The target was a SLOG family protein from Ruminococcus.

Target sequence: MRIAIVGSRNLTVSMETLEKVLPWYTDEILSGGARGIDSCAKQYAKMKNMKYIEYLPEYEKYGRSAPLVRNIKLIVDSPMVYAFWDGKSRGTKYVISNCRKMGIPCKVFLLIDDDYTEVTPLD

Starting binder sequence: MSEEQKEMLEEFLKMAREFVKNGDEDDEEEYDMLFDNFADLIGQAEDEEDKKYYMEAIFEAFAKQ

Predicted starting complex, target first:
């Protein structure tokens, strides 16, 4: 199953935490190719020898809209999303909100006192 | 696609084209508005064919001209 891993650029997540929370049937990781959580997702996919697909901004085609378009393409291609969020990052908030509105399953892990806690999104 | 959905798409395309021309990439509220309107439009699509049509129109509107 393909799973998109998204999250705040200023956060990290351990390989142990990813191993614990991701479904056992995960075989492909999607990410936005940014710093932070995205970088952790890349490392995890390499560690597990999983297929890894990176959605990079296409600045030549979309100019300053490239990060927005990249996020849209990532979300639309994702049958399930795991979001690691500090509760403040707007980029991650938008991914969570868009998943809810589009009916894409999204698990949200909120950073509270240095620990990630799964929260249930409304809807 | 209903007439209401056509109007929503056209309004979003106008906003997208204005953002490409004159948008302030540092204006987080403009970004918020674009993303929220996108999610509303796609979330209300009646079927996969409408969704595909919206996506193609939207990506074209964001493309550099």
């Amino acid at each position: 199953m393909r799973i998109a891993i998204v999250g705040s650029r200023n956060l990290t997540v351990s390989m142990e935490t990813l191993e614990k929370v991701l479904p056992w049937y995960t075989d492909e990781i999607l990410s936005g190719g940014a710093r932070g959580i995205d970088s952790c997702a890349k490392q995890y996919a390499k560690m597990k020898n999983m297929k890894y697909i990176e959605y990079l901004p296409e600045y030549e085609k979309y100019g300053r809209s490239a990060p927005l378009v990249r996020n849209i393409k990532l979300i639309v291609d994702s049958p399930m999303v795991y979001a690691f969020w500090d509760g403040k990052s707007r980029g991650t908030k938008y991914v969570i909100s868009n998943c809810r509105k589009m009916g894409i399953p999204c698990k949200v892990f909120l950073l509270i006192d240095d620990d990630y806690t799964e929260v249930t999104p409304l809807d | 696609m209903s007439e209401e959905q056509k109007e929503m798409l056209e309004e979003f395309l106008k906003m997208a084209r204005e953002f490409v021309k004159n948008g302030d990439e540092d204006d987080e509220e403009e970004y918020d508005m674009l993303f929220d309107n996108f999610a509303d439009l796609i979330g209300q699509a009646e079927d996969e064919e409408d969704k595909k049509y919206y996506m193609e129109a939207i990506f074209e509107a964001f493309a550099k001209q």

Every structure and outcome described here was predicted by computation, and none was measured.

## Mutant 1: position 63

Changing alanine 63 to leucine, in the binder's tail, was predicted to be harmless. Alanine rested against target Tyr62, and the longer leucine also reached target Lys61. The added reach brought no clear benefit, so the starting sequence remained the working design.

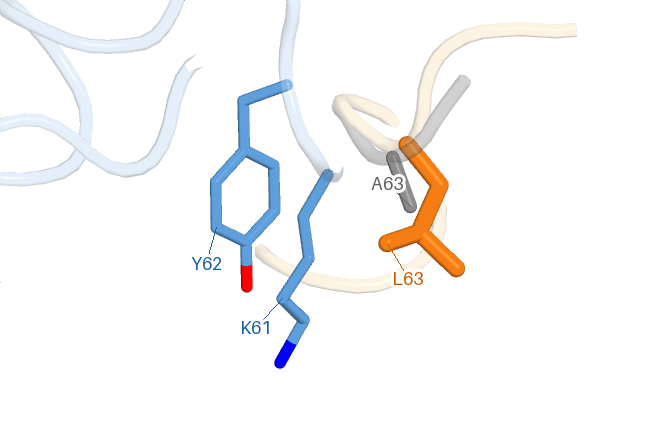
Alanine 63 to leucine beside target Lys61 and Tyr62, with the old side chain in gray, the new one in orange and target residues in blue. Each close-up shows one of several predicted models, with close polar atoms joined by dashes; the description keeps to bonds found in a majority of the models.

## Mutant 2: position 19

Phenylalanine 19 to tryptophan, in the first helix, left predicted binding about the same. Either ring lay against target Arg64 and Ser65, with a backbone hydrogen bond to the arginine. Elsewhere, packing gained by binder Tyr31 and Phe59 may have offset packing lost by binder Leu34 and Phe62. The edit was not kept.

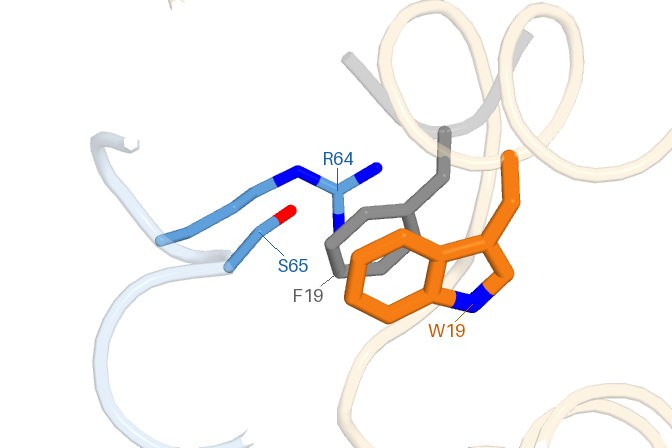
Phenylalanine 19 to tryptophan, with target Arg64 and Ser65.

## Mutant 3: position 25

The predicted effect of glutamate 25 to aspartate, in the loop after the first helix, was neutral. The shorter acid formed a salt bridge with target Arg64, where glutamate had only packed. However, binder Val20 lost its backbone hydrogen bond to that arginine, and binder Glu28 and Asp32 lost their salt bridges to target Arg90. These changes may have cancelled out, and glutamate stayed.

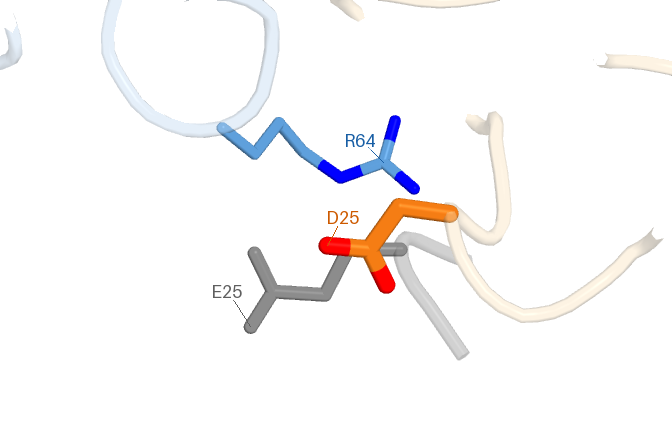
Glutamate 25 to aspartate, next to target Arg64.

## Mutant 4: position 39

Alanine 39 to glutamine, in the second helix, gave a predicted loss and was dropped. Alanine's methyl group had fitted against target Asn98 and Lys101. The mutant could not be placed reliably on the target, so crowding by the longer glutamine is only a possible explanation.

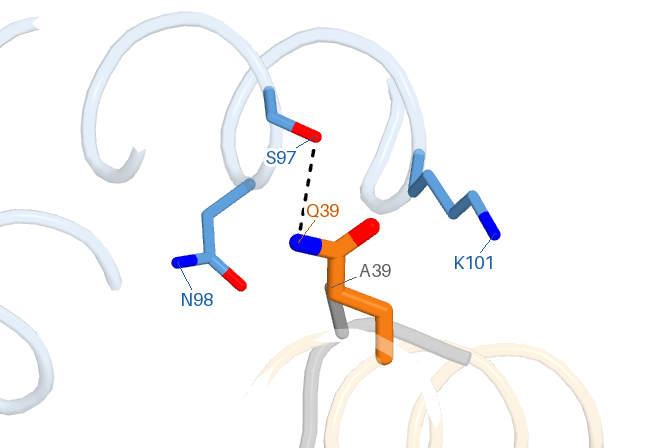
Alanine 39 to glutamine, with target Ser97, Asn98 and Lys101.

## Mutant 5: position 34

With leucine 34 to glutamate, in the second helix, the design was less likely to bind, by the model. Leucine had made a nonpolar contact with target Leu68. No dependable arrangement emerged for the mutant, but a charged group is costly to strip of water and probably suited that surface poorly. Leucine was retained.

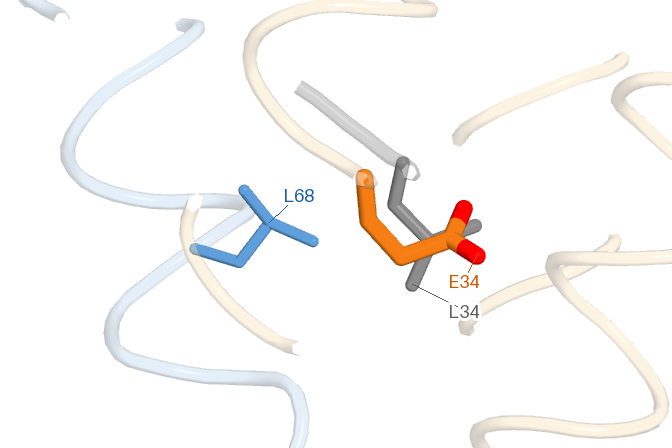
Leucine 34 to glutamate, with target Leu68.

## Mutant 6: positions 23, 25 and 39

Glycine 23 to leucine, glutamate 25 to histidine and alanine 39 to glycine together made a poorer predicted binder. In the binder's loop, Gly23 had hydrogen-bonded through its backbone to target Arg64, and Glu25 had leaned on the same residue. Binder Ala39 had met target Asn98 and Lys101. The new complex was too uncertain to interpret, and no single edit could be blamed. None was kept.

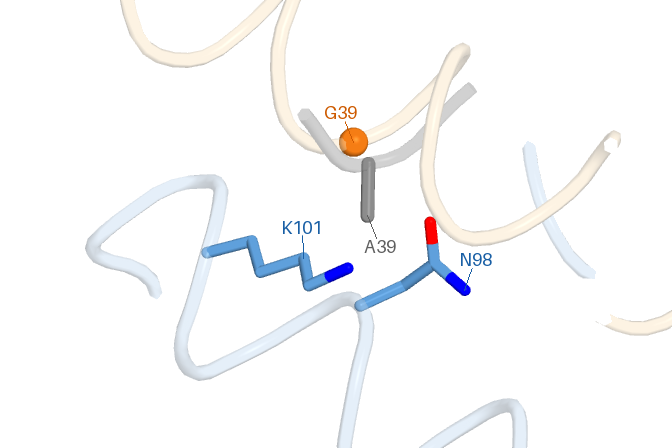
Alanine 39 to glycine, with target Asn98 and Lys101.

## Mutant 7: positions 19, 31 and 34

Combining phenylalanine 19 to aspartate, tyrosine 31 to tryptophan and leucine 34 to phenylalanine was predicted to be harmful. The edits removed a ring from beside target Arg64 and Ser65 and enlarged side chains that had touched target Leu68. Lost packing or crowding could have mattered, but the model offered no trustworthy placement to tell them apart. The working design was unchanged.

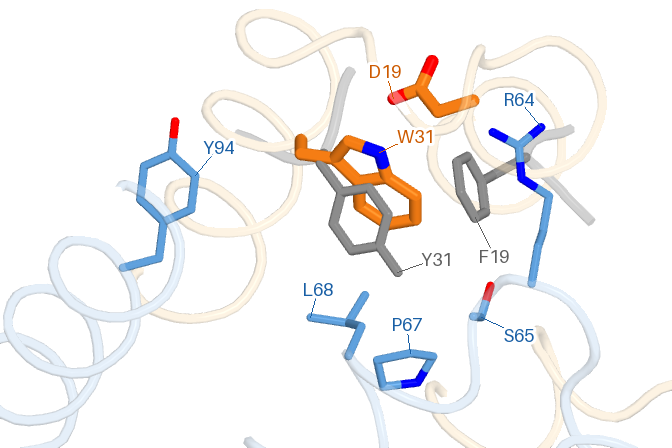
Tyrosine 31 to tryptophan and phenylalanine 19 to aspartate, with target Arg64, Ser65, Pro67, Leu68 and Tyr94.

## Mutant 8: position 35

Phenylalanine 35 to isoleucine, in the second helix, brought neither a predicted gain nor a loss. The ring had spanned target Leu68, Asn71, Ile72 and Tyr94, whereas isoleucine reached only Leu68. The contacts did not explain why this was tolerated. Phenylalanine stayed in the working design.

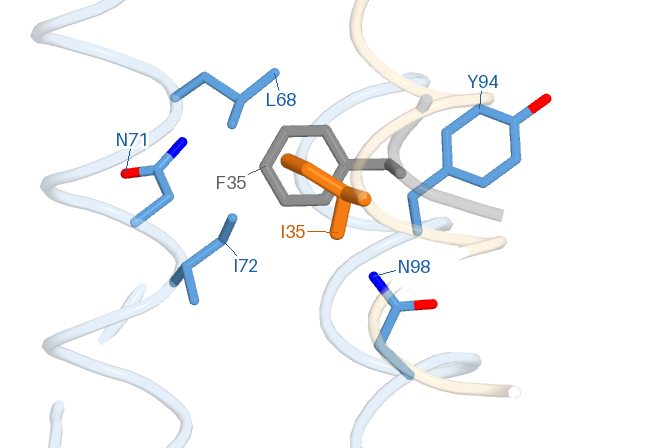
Phenylalanine 35 to isoleucine, with target Leu68, Asn71, Ile72, Tyr94 and Asn98.

## Mutant 9: position 22

Asparagine 22 to threonine, at the end of the first helix, made little predicted difference. Both small polar residues merely grazed target Arg64, which suggests that neither contributed much to the interface. The edit was set aside.

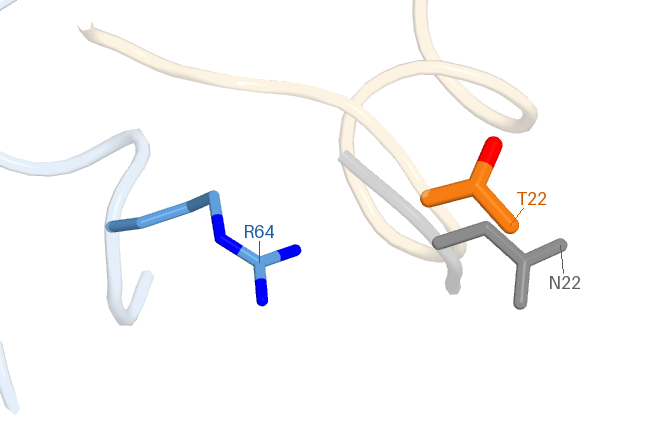
Asparagine 22 to threonine, near target Arg64.

## Mutant 10: position 62

Phenylalanine 62 to leucine, in the third helix, produced a large predicted gain. Leucine gave up the ring's contact with target Tyr62 but still lay against target Ser65, Leu68 and Val69, and its backbone now hydrogen-bonded to that serine. Binder Phe19 lost its backbone hydrogen bond to target Arg64.

A smaller hydrophobic side chain may have let the helix settle closer, an example of how a side-chain edit can change what the backbone reaches. This mutant became the working design.

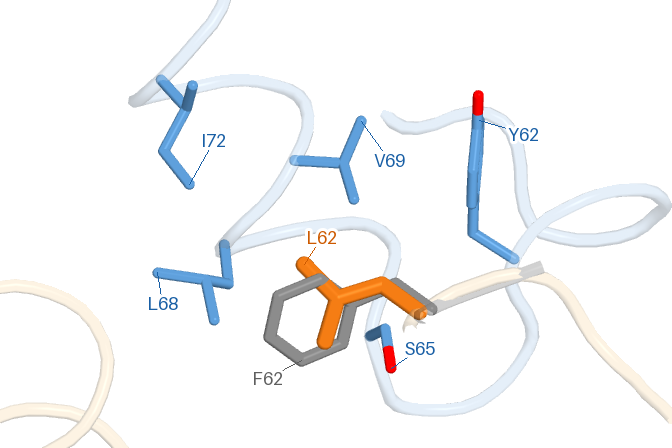
Phenylalanine 62 to leucine, with target Tyr62, Ser65, Leu68, Val69 and Ile72.

## Mutant 11: position 62

Leucine 62 to isoleucine made the design far less likely to bind, by the model. Leucine's fit against target Ser65, Leu68 and Val69 gave way to a complex with no reliable geometry. Isoleucine is the same size but branches closer to the backbone, so shape probably mattered here as well as hydrophobicity. Leucine was kept.

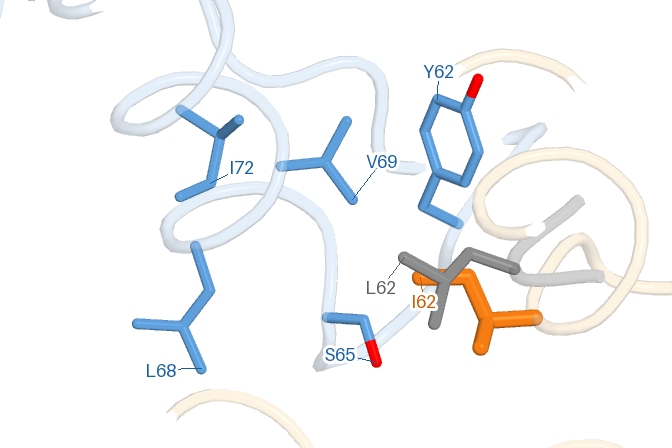
Leucine 62 to isoleucine, with target Tyr62, Ser65, Leu68, Val69 and Ile72.

## Mutant 12: position 36

Aspartate 36 to glycine, in the second helix, was predicted to be helpful. Aspartate had formed a salt bridge with target Lys101, and glycine engaged that lysine through a backbone hydrogen bond instead. Glycine usually destabilizes helices, but removing the side chain may have given the lysine better access to the main chain. The edit joined Leu62 in the working design.

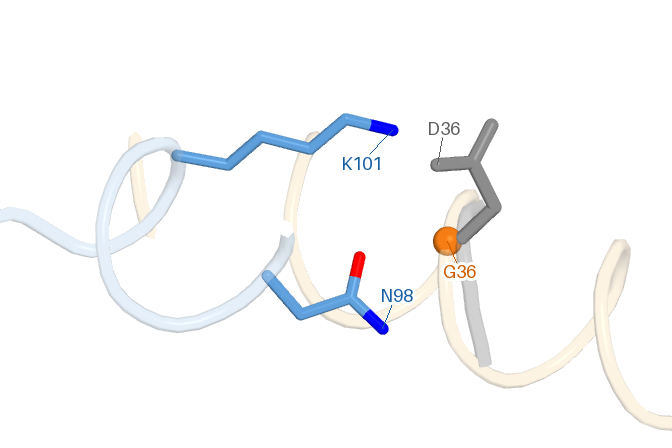
Aspartate 36 to glycine, with target Asn98 and Lys101.

## Mutant 13: positions 25, 28 and 36

Glutamate 25 to phenylalanine, glutamate 28 to lysine and glycine 36 to aspartate together caused a large predicted loss. The new Phe25 lay against target Arg64 and Ser65, while binder Phe19 lost its packing there. Binder Lys28 only brushed target Arg90, putting like charges where there had been a salt bridge. Binder Asp36 returned to its salt bridge with target Lys101.

Undoing the previous edit probably contributed, but each edit's share of the loss could not be separated. All were discarded.

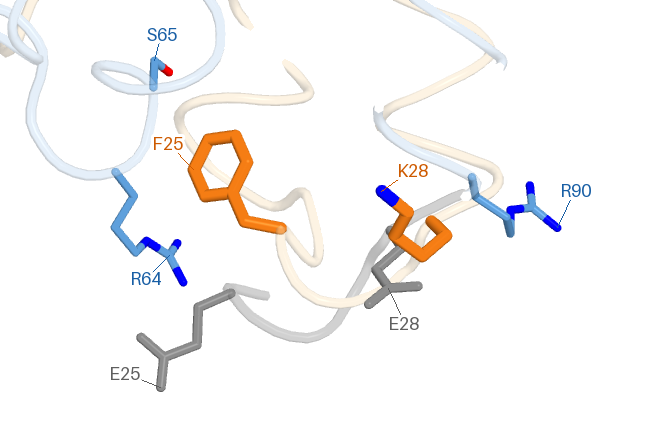
Glutamate 25 to phenylalanine and glutamate 28 to lysine, with target Arg64, Ser65 and Arg90.

## Mutant 14: position 34

The predicted effect of leucine 34 to isoleucine was negative. Both side chains touched target Leu68, so the contacts alone gave no explanation. Since glutamate had also fared worse here, the position may favor leucine's particular combination of shape and nonpolar surface. The working design kept it.

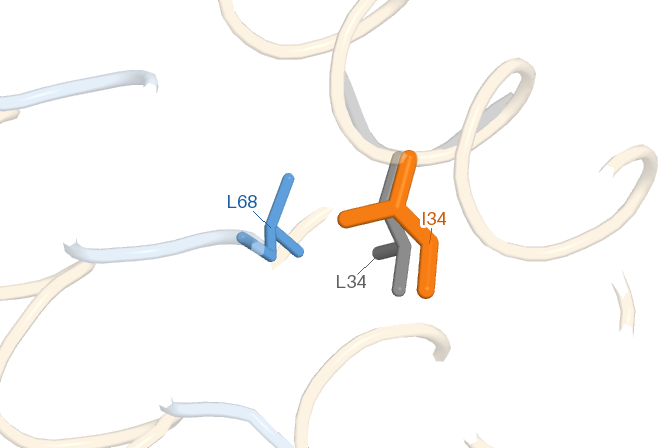
Leucine 34 to isoleucine, beside target Leu68.

## Mutant 15: position 59

Phenylalanine 59 to isoleucine, in the third helix, was predicted to be harmless. Isoleucine kept the contact with target Lys73 and traded target Val69 and Ile72 for Tyr62. Binder Met55 picked up the contact with target Ile72, perhaps compensating for the missing ring. The edit was not carried forward.

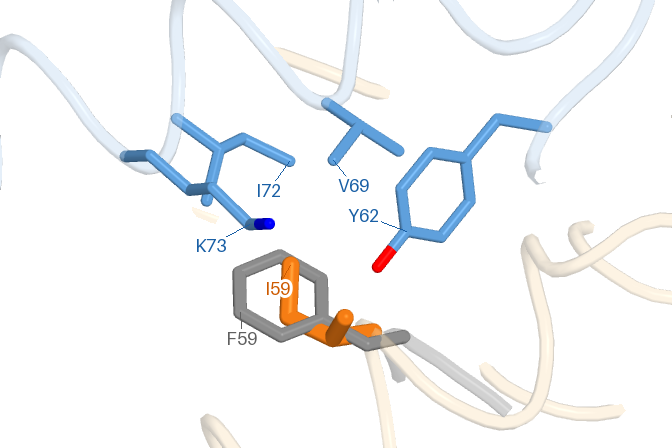
Phenylalanine 59 to isoleucine, with target Tyr62, Val69, Ile72 and Lys73.

## Mutant 16: position 35

Phenylalanine 35 to tyrosine yielded a much poorer predicted binder. In the working design, the ring lay against target Leu68, Asn71, Ile72 and Asn98. Tyrosine hydrogen-bonded to Asn71 and reached target Tyr94, but left Ile72 and Asn98. Meanwhile, binder Tyr31 lost its own hydrogen bond to Asn71 and exchanged packing against target Pro67 and Leu68 for Tyr94.

The added hydroxyl may have competed with Tyr31 for a polar partner, which the tolerated isoleucine could not have done. New hydrogen bonds from binder Phe19 and Asp32 did not rescue the mutant, and it was dropped.

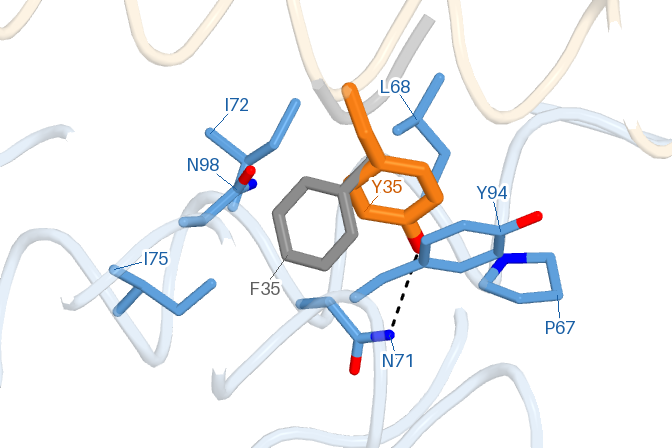
Phenylalanine 35 to tyrosine, with target Pro67, Leu68, Asn71, Ile72, Ile75, Tyr94 and Asn98.

## Mutant 17: position 27

After aspartate 27 to arginine, in the loop before the second helix, the design was about as likely to bind, by the model. Aspartate had no consistent partner on the target, and arginine only skimmed target Arg64. Binder Phe19 regained its backbone hydrogen bond to that residue without evident benefit. Aspartate stayed.

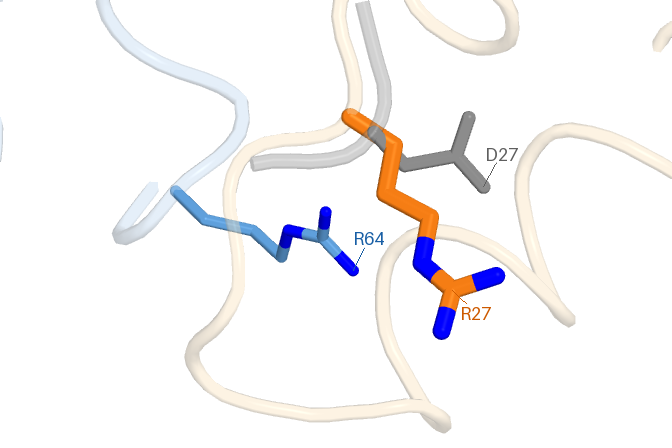
Aspartate 27 to arginine, near target Arg64.

## Mutant 18: positions 19, 32 and 35

Phenylalanine 19 to tyrosine, aspartate 32 to tyrosine and phenylalanine 35 to tryptophan together made a better predicted binder. Binder Tyr19 stayed against target Arg64 and Ser65 and restored the backbone hydrogen bond to the arginine. Binder Tyr32 gave up aspartate's salt bridge to target Arg90, lay across target Arg90, Gly91 and Tyr94, and hydrogen-bonded to the glycine's backbone. Binder Glu29 formed a new salt bridge to Arg90. Binder Trp35 kept phenylalanine's contacts and extended to target Ile75 and Met102.

Broader aromatic packing plausibly helped, although no edit could be credited individually. All three were carried forward.

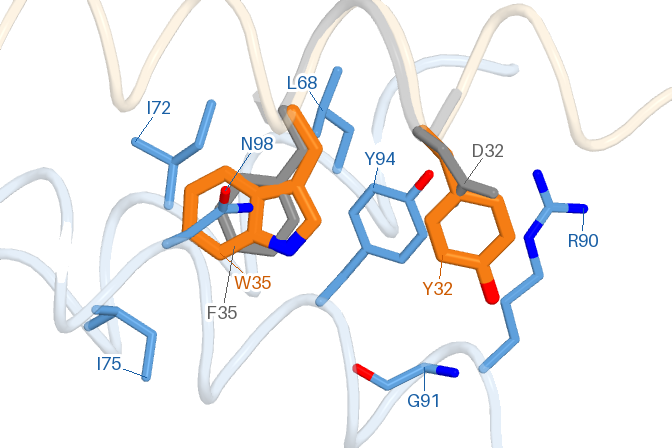
Phenylalanine 35 to tryptophan and aspartate 32 to tyrosine, with target Leu68, Ile72, Ile75, Arg90, Gly91, Tyr94 and Asn98.

## The final design

Mutant 18 was the best design overall and a far better predicted binder than the start, with a confidently modelled interface. It differed from the starting sequence by Tyr19, Tyr32, Trp35, Gly36 and Leu62.

Final binder sequence: MSEEQKEMLEEFLKMAREYVKNGDEDDEEEYYMLWGNFADLIGQAEDEEDKKYYMEAIFEALAKQ

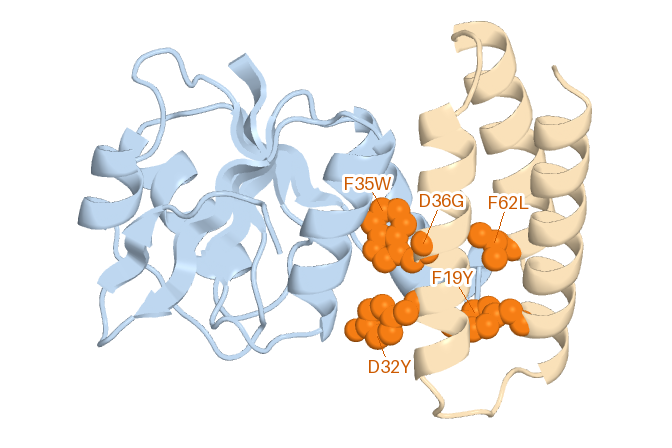
The whole final complex, with the target in pale blue, the binder in pale orange and the side chains that differ from the start as orange spheres.

The predictions favored a hydrophobic face on the binder's second and third helices, covering target Leu68, Val69, Ile72, Ile75, Val76 and Met102. Binder Tyr31, Leu34, Trp35, Phe38, Ala39, Ile42, Met55, Phe59 and Leu62 supplied it. Leucine was preferred at 34 and especially at 62, while 59 accepted either phenylalanine or isoleucine. Position 35 accepted hydrophobic side chains of varied size, including tryptophan in combination with tyrosines at 19 and 32.

Around that face, the predictions favored partners for the target's basic residues. Binder Tyr19, Glu25 and Glu30 met target Arg64, binder Glu29 and Tyr32 met target Arg90, and binder Asp40 and the backbone of Gly36 met target Lys101. In the tail, binder Lys64 paired backbone to backbone with target Lys61.

By the model, the single edits to avoid were isoleucine at binder position 34 or 62, glutamate at 34, tyrosine at 35, and glutamine in place of the small alanine at 39.